# A nanobody against a ribonucleotide reductase

The starting design is a 122-residue nanobody that lies across a helix and a neighboring loop of ribonucleoside-diphosphate reductase from Enterovirga sp. DB1703, touching them with all three CDR loops and part of its framework. Every structure and outcome here is computed, and none has been confirmed by experiment.

The target, possibly a single domain of the enzyme: MTRSRLPQRRICERFDMTRGNIGYAVTVGFDGSSPREIFVSTHRNTGEMTALARDAAILASLALQYGCPLHVMQAALTRESDGTAAGLAGAVIDQIIERGIAA

The starting nanobody: QVQLQESGGGLVQPGGSLRLSCSASGSSISDDTLGWYRQALGKQRELVANIFPKGGTRYIDSVKGRFTISRDNAKNMVYLQMNSLKPEDTAVYFCNAVRVSPDGGVPPEDYWGQGTQVTVSS

Numbering is sequential along each chain and follows no antibody scheme. The binder's CDR3 covers the target helix bearing His71, Val72, Ala75 and Ala76, and CDR1 also touches Ala75. CDR2 meets the target loop around Arg79 and reaches Asp94 and Glu98 on a second helix.

Each trial makes one mutation in the baseline, meaning the best design so far.

## CDR2 and the base of CDR3

Q: What happens when glycine 56, in CDR2, changes to asparagine?

A: The design ranks far lower. Gly56 makes a backbone-to-backbone hydrogen bond with target Ser81, whereas the mutant has no reliably modelled position on the target. Glycine allows tight approaches and unusual backbone angles, which this turn may need.

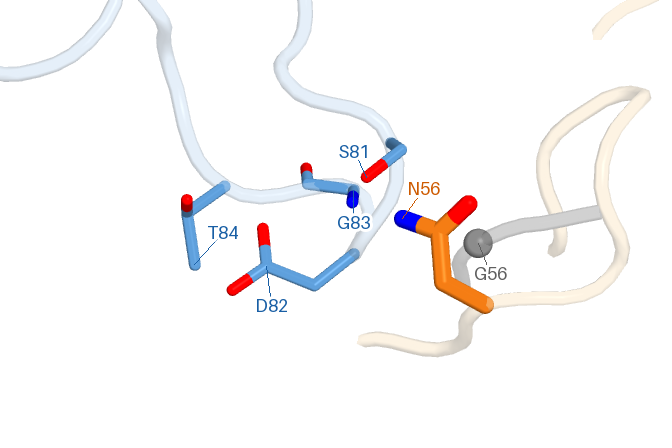
Glycine 56 to asparagine near target Ser81 and Asp82, with the old side chain gray, the new one orange and target residues blue. In every panel, a dashed line is a polar contact in that particular model; the description keeps to bonds found in a majority of the models.

Q: How does phenylalanine 52 to leucine, also in CDR2, fare?

A: It is predicted to bind much worse. The Phe52 ring rests on target Arg79 and Gly83, and with leucine the model cannot place the binder confidently. Both side chains are hydrophobic, so size or shape probably matters.

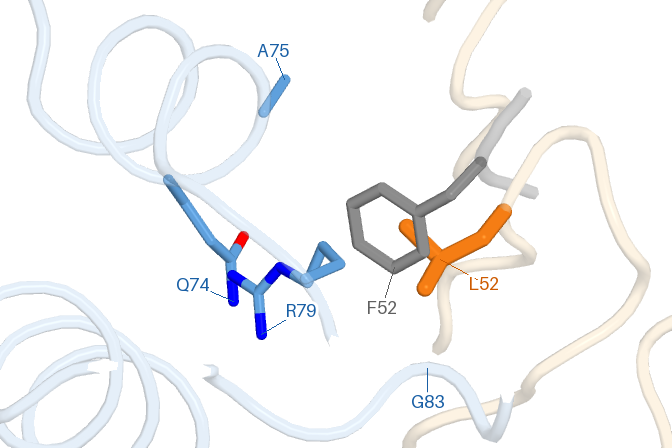
Phenylalanine 52 to leucine, with target Gln74, Arg79 and Gly83.

Q: What about asparagine 96 to histidine, at the base of CDR3?

A: The mutant is far inferior by the score. Asn96 only grazes target His71, yet replacing it leaves the docking uncertain. So light a contact does not explain the loss, though a ring may crowd this spot.

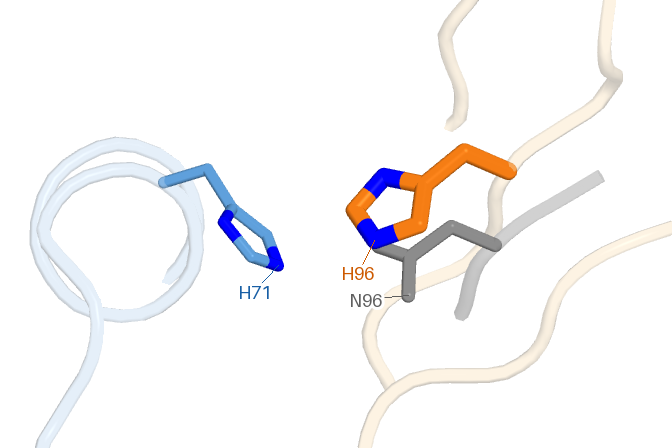
Asparagine 96 to histidine beside target His71.

## Along CDR3

Q: What does proline 108 to tryptophan do?

A: It is predicted to bind better and becomes the baseline. Pro108 sits on target Val72 and Ala76, while Trp108 keeps Val72 and trades Ala76 for Cys68 and Pro69, in the loop before the helix. Its broad indole ring plausibly buries more of this nonpolar patch.

The gain comes despite losses elsewhere: the binder's Tyr37 leaves target His71, and hydrogen bonds from Thr33 to the target's Ala75 backbone and from Gln44 to target Ser33 disappear.

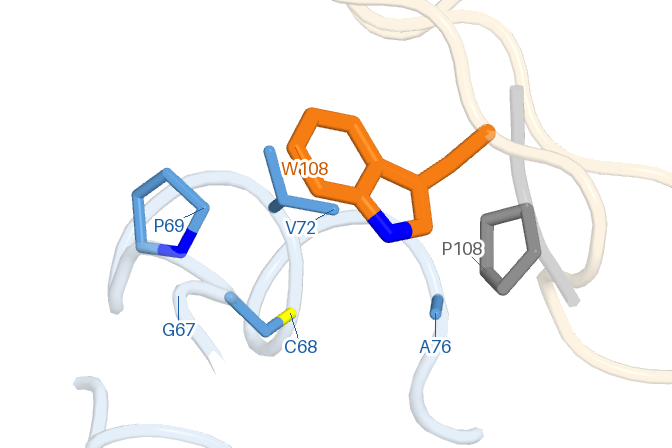
Proline 108 to tryptophan, with target Cys68, Pro69, Val72 and Ala76.

Q: How does glycine 105 to serine compare?

A: This design ranks higher, so Ser105 joins Trp108 in the baseline. Neither glycine nor serine has a consistent contact with the target. Serine might make the loop less floppy, but the contacts give no explanation.

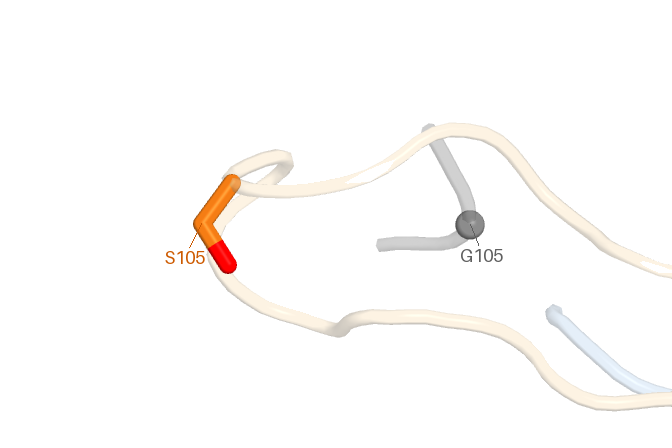
Glycine 105 to serine, with the old binder laid onto the new pose and no target residue close enough to draw.

Q: And valine 106 to glutamate, next door?

A: The ranking is essentially unchanged, and valine stays. Neither side chain engages the target steadily, which probably explains why a negative charge can replace a hydrophobic group here.

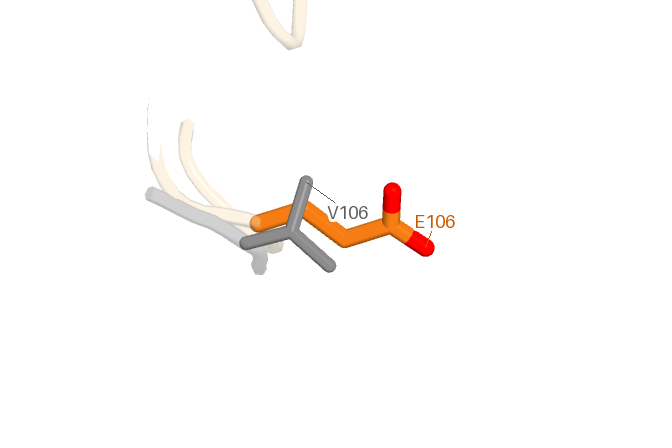
Valine 106 to glutamate, with no target residue in range.

## CDR2 and CDR1

Q: What comes of phenylalanine 52 to asparagine?

A: The design is far inferior by the score. Where the ring lies against target Arg79 and Gly83, asparagine merely brushes those two and Glu80. The binder's Asn50 picks up a hydrogen bond to target Gln74, but that does not appear to repay the lost packing.

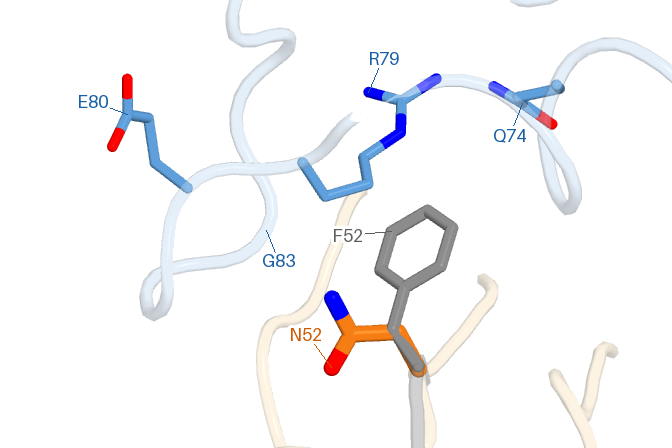
Phenylalanine 52 to asparagine, with target Arg79, Glu80 and Gly83.

Q: What is the effect of threonine 33 to tyrosine, in CDR1?

A: Predicted binding is much worse. Both residues rest on target Ala75, so the contacts alone do not account for the drop. Tyrosine may be too bulky for a position this close to the helix.

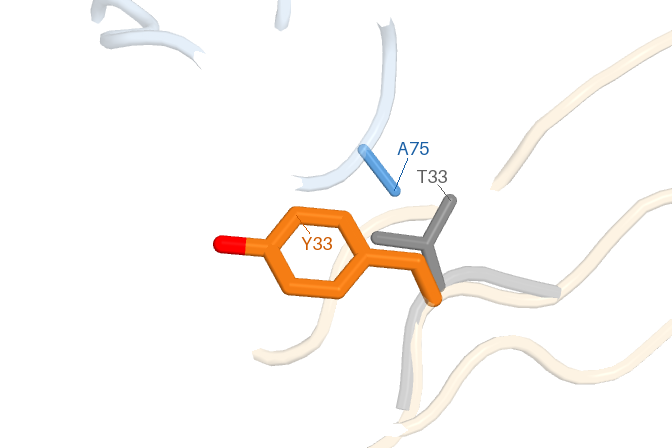
Threonine 33 to tyrosine beside target Ala75.

Q: Where does the neighboring mutation, aspartate 32 to methionine, rank?

A: It ranks higher, and Met32 is carried forward. Neither residue makes lasting contact with the target, but two other binder residues gain partners: Phe52 now touches target Gln74, and Val100 adds target Ala75. The benefit seems indirect, perhaps because an uncharged, nonpolar side chain lets the loops settle differently.

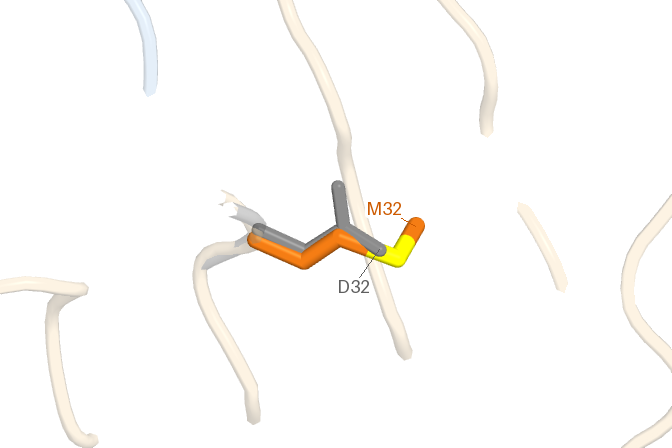
Aspartate 32 to methionine, with no target residue near enough to show.

## The hydrophobic contacts of CDR3 and CDR2

Q: What happens with valine 100 to isoleucine, in CDR3?

A: The two designs are about level by the score, so the baseline keeps valine. Both cover target Ala75 and Ala76, and the binder's Trp108 gains a contact with target Gly67. There seems to be room for an extra carbon but little reward for it.

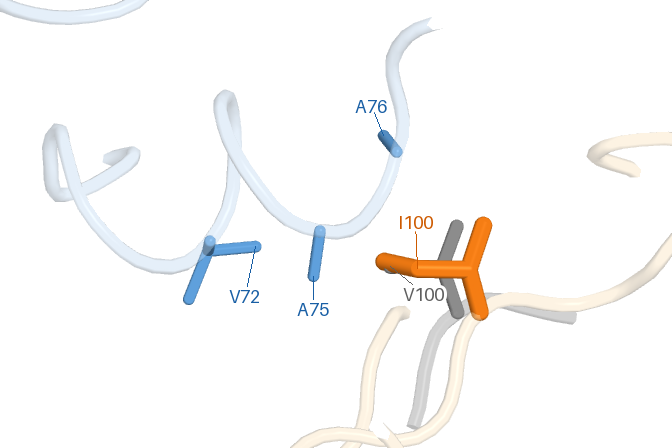
Valine 100 to isoleucine, with target Ala75 and Ala76.

Q: How does phenylalanine 52 to leucine do on the present baseline?

A: Once again it is predicted to bind much worse. Phenylalanine spans target Gln74, Arg79 and Gly83, and leucine holds only Arg79. The binder's Val100 also loses target Ala75. A branched side chain apparently cannot cover the surface that a flat ring does.

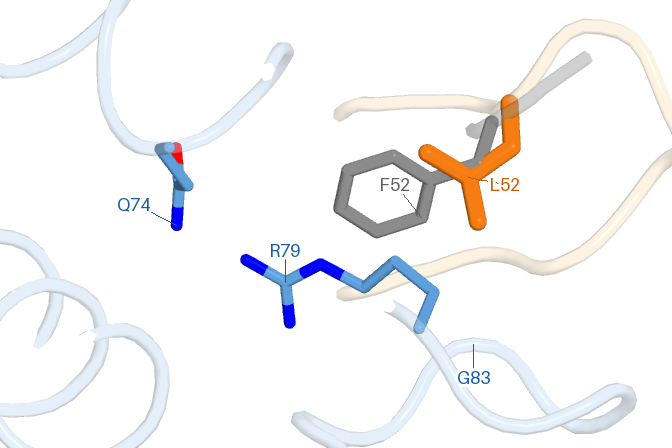
Phenylalanine 52 to leucine, with target Gln74, Arg79 and Gly83.

Q: What if tryptophan 108 goes back to proline?

A: The design ranks far lower. Proline retains target Val72 but gives up Cys68 and Pro69, and the binder's Phe52 slips off target Gln74. Tryptophan therefore still matters with Ser105 and Met32 present, probably through its reach to that loop.

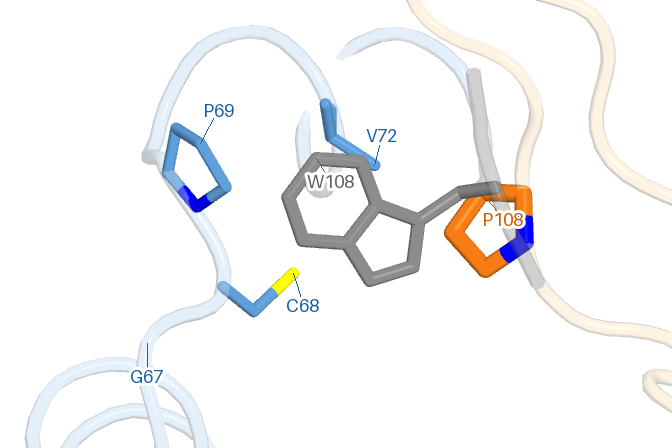
Tryptophan 108 to proline, with target Cys68, Pro69 and Val72.

Q: What does phenylalanine 52 to tyrosine bring?

A: It is inferior by the score. Tyrosine keeps the packing on target Arg79 and Gly83 and adds a hydrogen bond to Arg79. However, it loses Gln74, and the binder's Val100 loses target Ala75. The ring may limit the damage, while the hydroxyl seems to shift the fit.

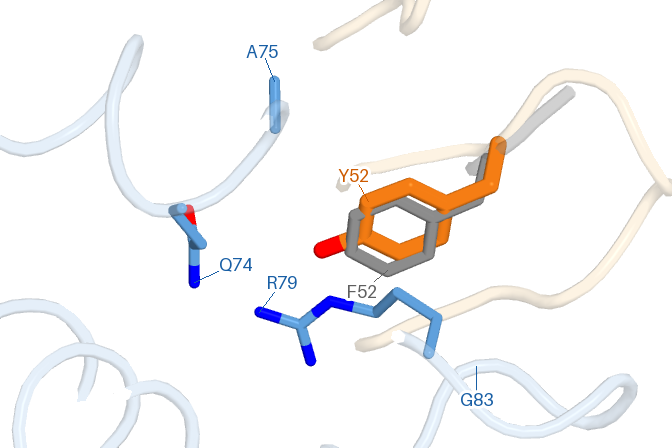
Phenylalanine 52 to tyrosine, with target Gln74, Arg79 and Gly83.

Q: And phenylalanine 52 to isoleucine?

A: This is predicted to bind worse. Isoleucine leans on target Arg79 and Ser81, leaving Gln74 and Gly83, and the binder's Val100 again loses target Ala75. The binder's Gly56 recovers its backbone hydrogen bond with Ser81, which may be why isoleucine costs less than leucine. None of these replacements matches phenylalanine.

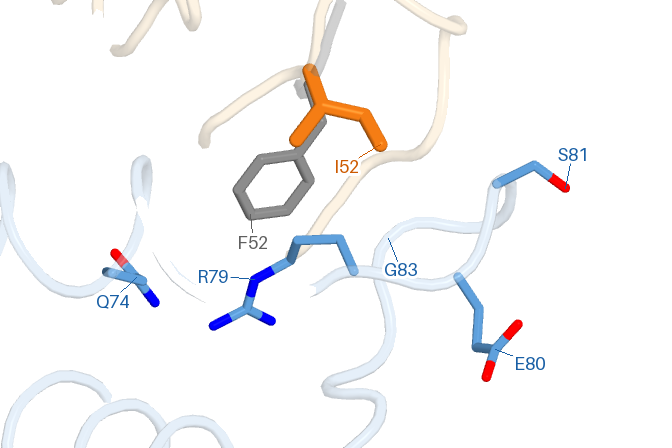
Phenylalanine 52 to isoleucine, with target Gln74, Arg79, Ser81 and Gly83.

## Polar positions in CDR2 and CDR3

Q: What follows from threonine 57 to valine, in CDR2?

A: The design ranks about the same, and threonine remains. These similarly shaped side chains both just skim target Asp82 and Gly83, so the threonine hydroxyl appears to contribute little.

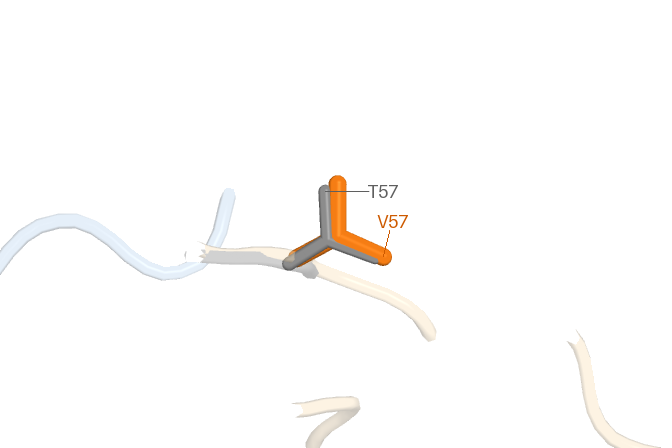
Threonine 57 to valine, with no target residue close enough to draw.

Q: How does asparagine 96 to isoleucine, in CDR3, turn out?

A: It ranks lower. Isoleucine turns a glancing contact with target His71 into real packing. The binder's Tyr37 also packs against His71 and hydrogen-bonds to it, and Gln44 regains its bond to target Ser33.

Meanwhile, the binder's Trp112 comes off His71 and its Asp110 loses target Val72. Given the histidine result too, a larger residue at 96 may disturb how CDR3 sits on the helix.

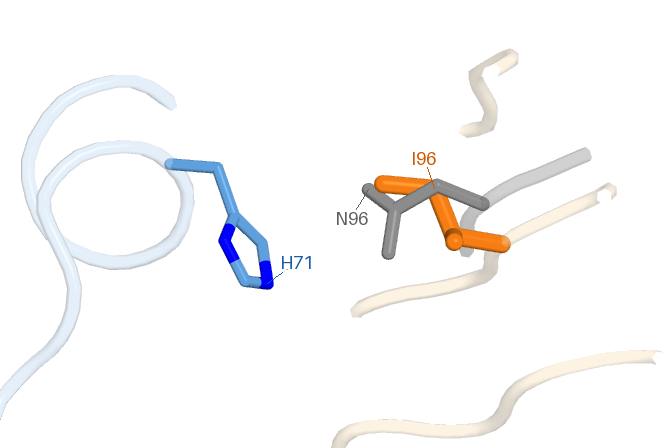
Asparagine 96 to isoleucine beside target His71.

Q: What about lysine 54 to glycine, in CDR2?

A: Predicted binding hardly moves, so lysine is kept. Either residue has only a marginal contact with target Ser81, although the binder's Arg58 gains some packing on target Glu98. The lysine's length and charge seem dispensable.

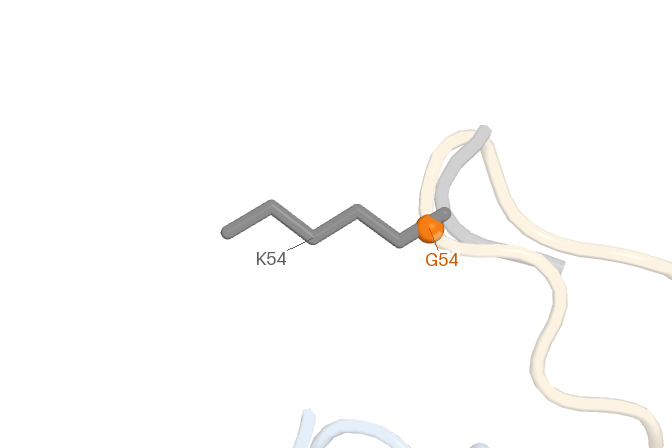
Lysine 54 to glycine, with no target residue in range.

Q: What is the result of arginine 58 to aspartate, in the same loop?

A: The mutant is far inferior by the score. Arg58 forms salt bridges with target Asp94 and Glu98 and lies against Gly83 and Asp94, despite the nearby positive charge of target Arg79. Aspartate loses all of this and puts a negative charge beside the two acids, the likely cause of the drop. Elsewhere, the binder's Trp108 gains target Gly67 and Val100 loses target Ala75.

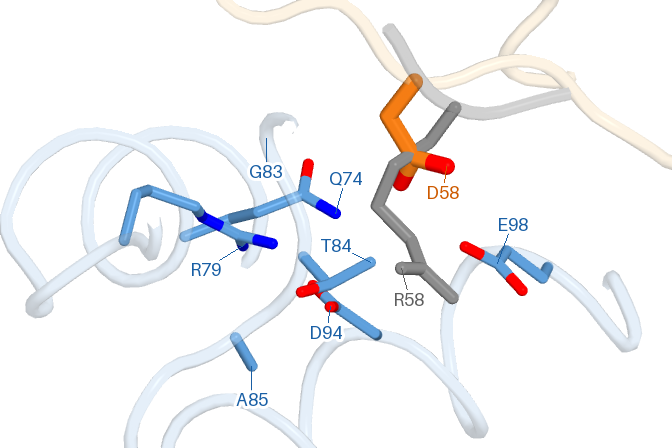
Arginine 58 to aspartate, with target Arg79, Gly83, Asp94 and Glu98.

Q: How does asparagine 50 to tyrosine, in CDR2, compare?

A: It is predicted to bind much worse. In the baseline, Asn50 scarcely reaches target Gln74, whereas tyrosine both packs against it and hydrogen-bonds to it. The binder's Trp108 also gains target Gly67, but Phe52 loses Gln74 and Val100 loses target Ala75. The large ring may win its contacts by displacing better ones.

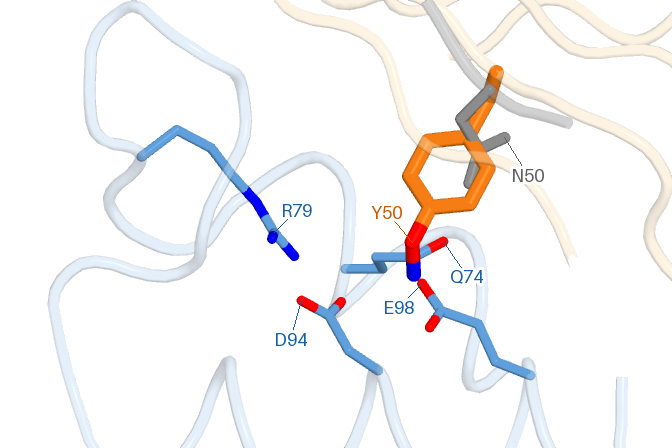
Asparagine 50 to tyrosine, with target Gln74 and Arg79.

## The whole interface

The best design overall carries three mutations: proline 108 to tryptophan, glycine 105 to serine and aspartate 32 to methionine. It ranks far higher than the start, and its interface is modelled with confidence.

Its sequence: QVQLQESGGGLVQPGGSLRLSCSASGSSISDMTLGWYRQALGKQRELVANIFPKGGTRYIDSVKGRFTISRDNAKNMVYLQMNSLKPEDTAVYFCNAVRVSPDGSVPWEDYWGQGTQVTVSS

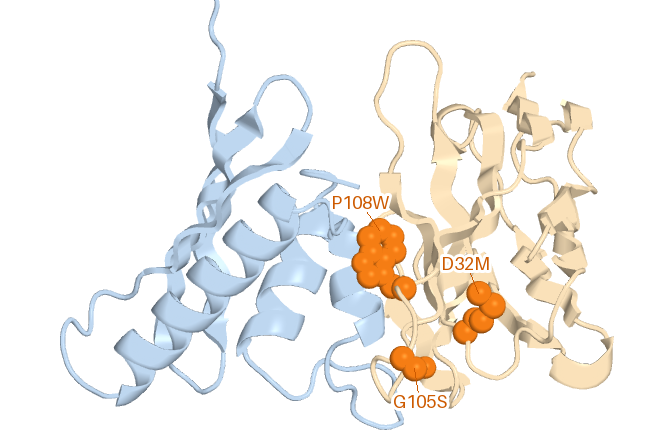
The final complex, with the target pale blue, the binder pale orange and side chains that differ from the start as orange spheres.

## What this target wants

The predictions favor nonpolar cover along the target's His71 helix and the loop before it. The binder's Trp108 supplies a large ring over Cys68, Pro69 and Val72, while valine or isoleucine at 100 suits Ala75 and Ala76. Binder residues Val98, Asp110 and Trp112 complete this face, and Leu47 and Ile60 rest on target Ile97 and Glu98, though none of those five is tested.

In CDR2, the predictions favor phenylalanine at 52, across target Gln74, Arg79 and Gly83, and a long, positive arginine at 58, facing target Asp94 and Glu98. Glycine is preferred to asparagine at 56. Away from the target, Met32 and Ser105 help for reasons that remain uncertain, while positions 54, 57 and 106 tolerate the substitutions tried.

The same predictions argue against a negative charge at 58, losing the ring at 52 or 108, and adding bulk at 33, 50 or 96. New hydrogen bonds are a poor guide here: several mutants gain one, give up packing and rank lower.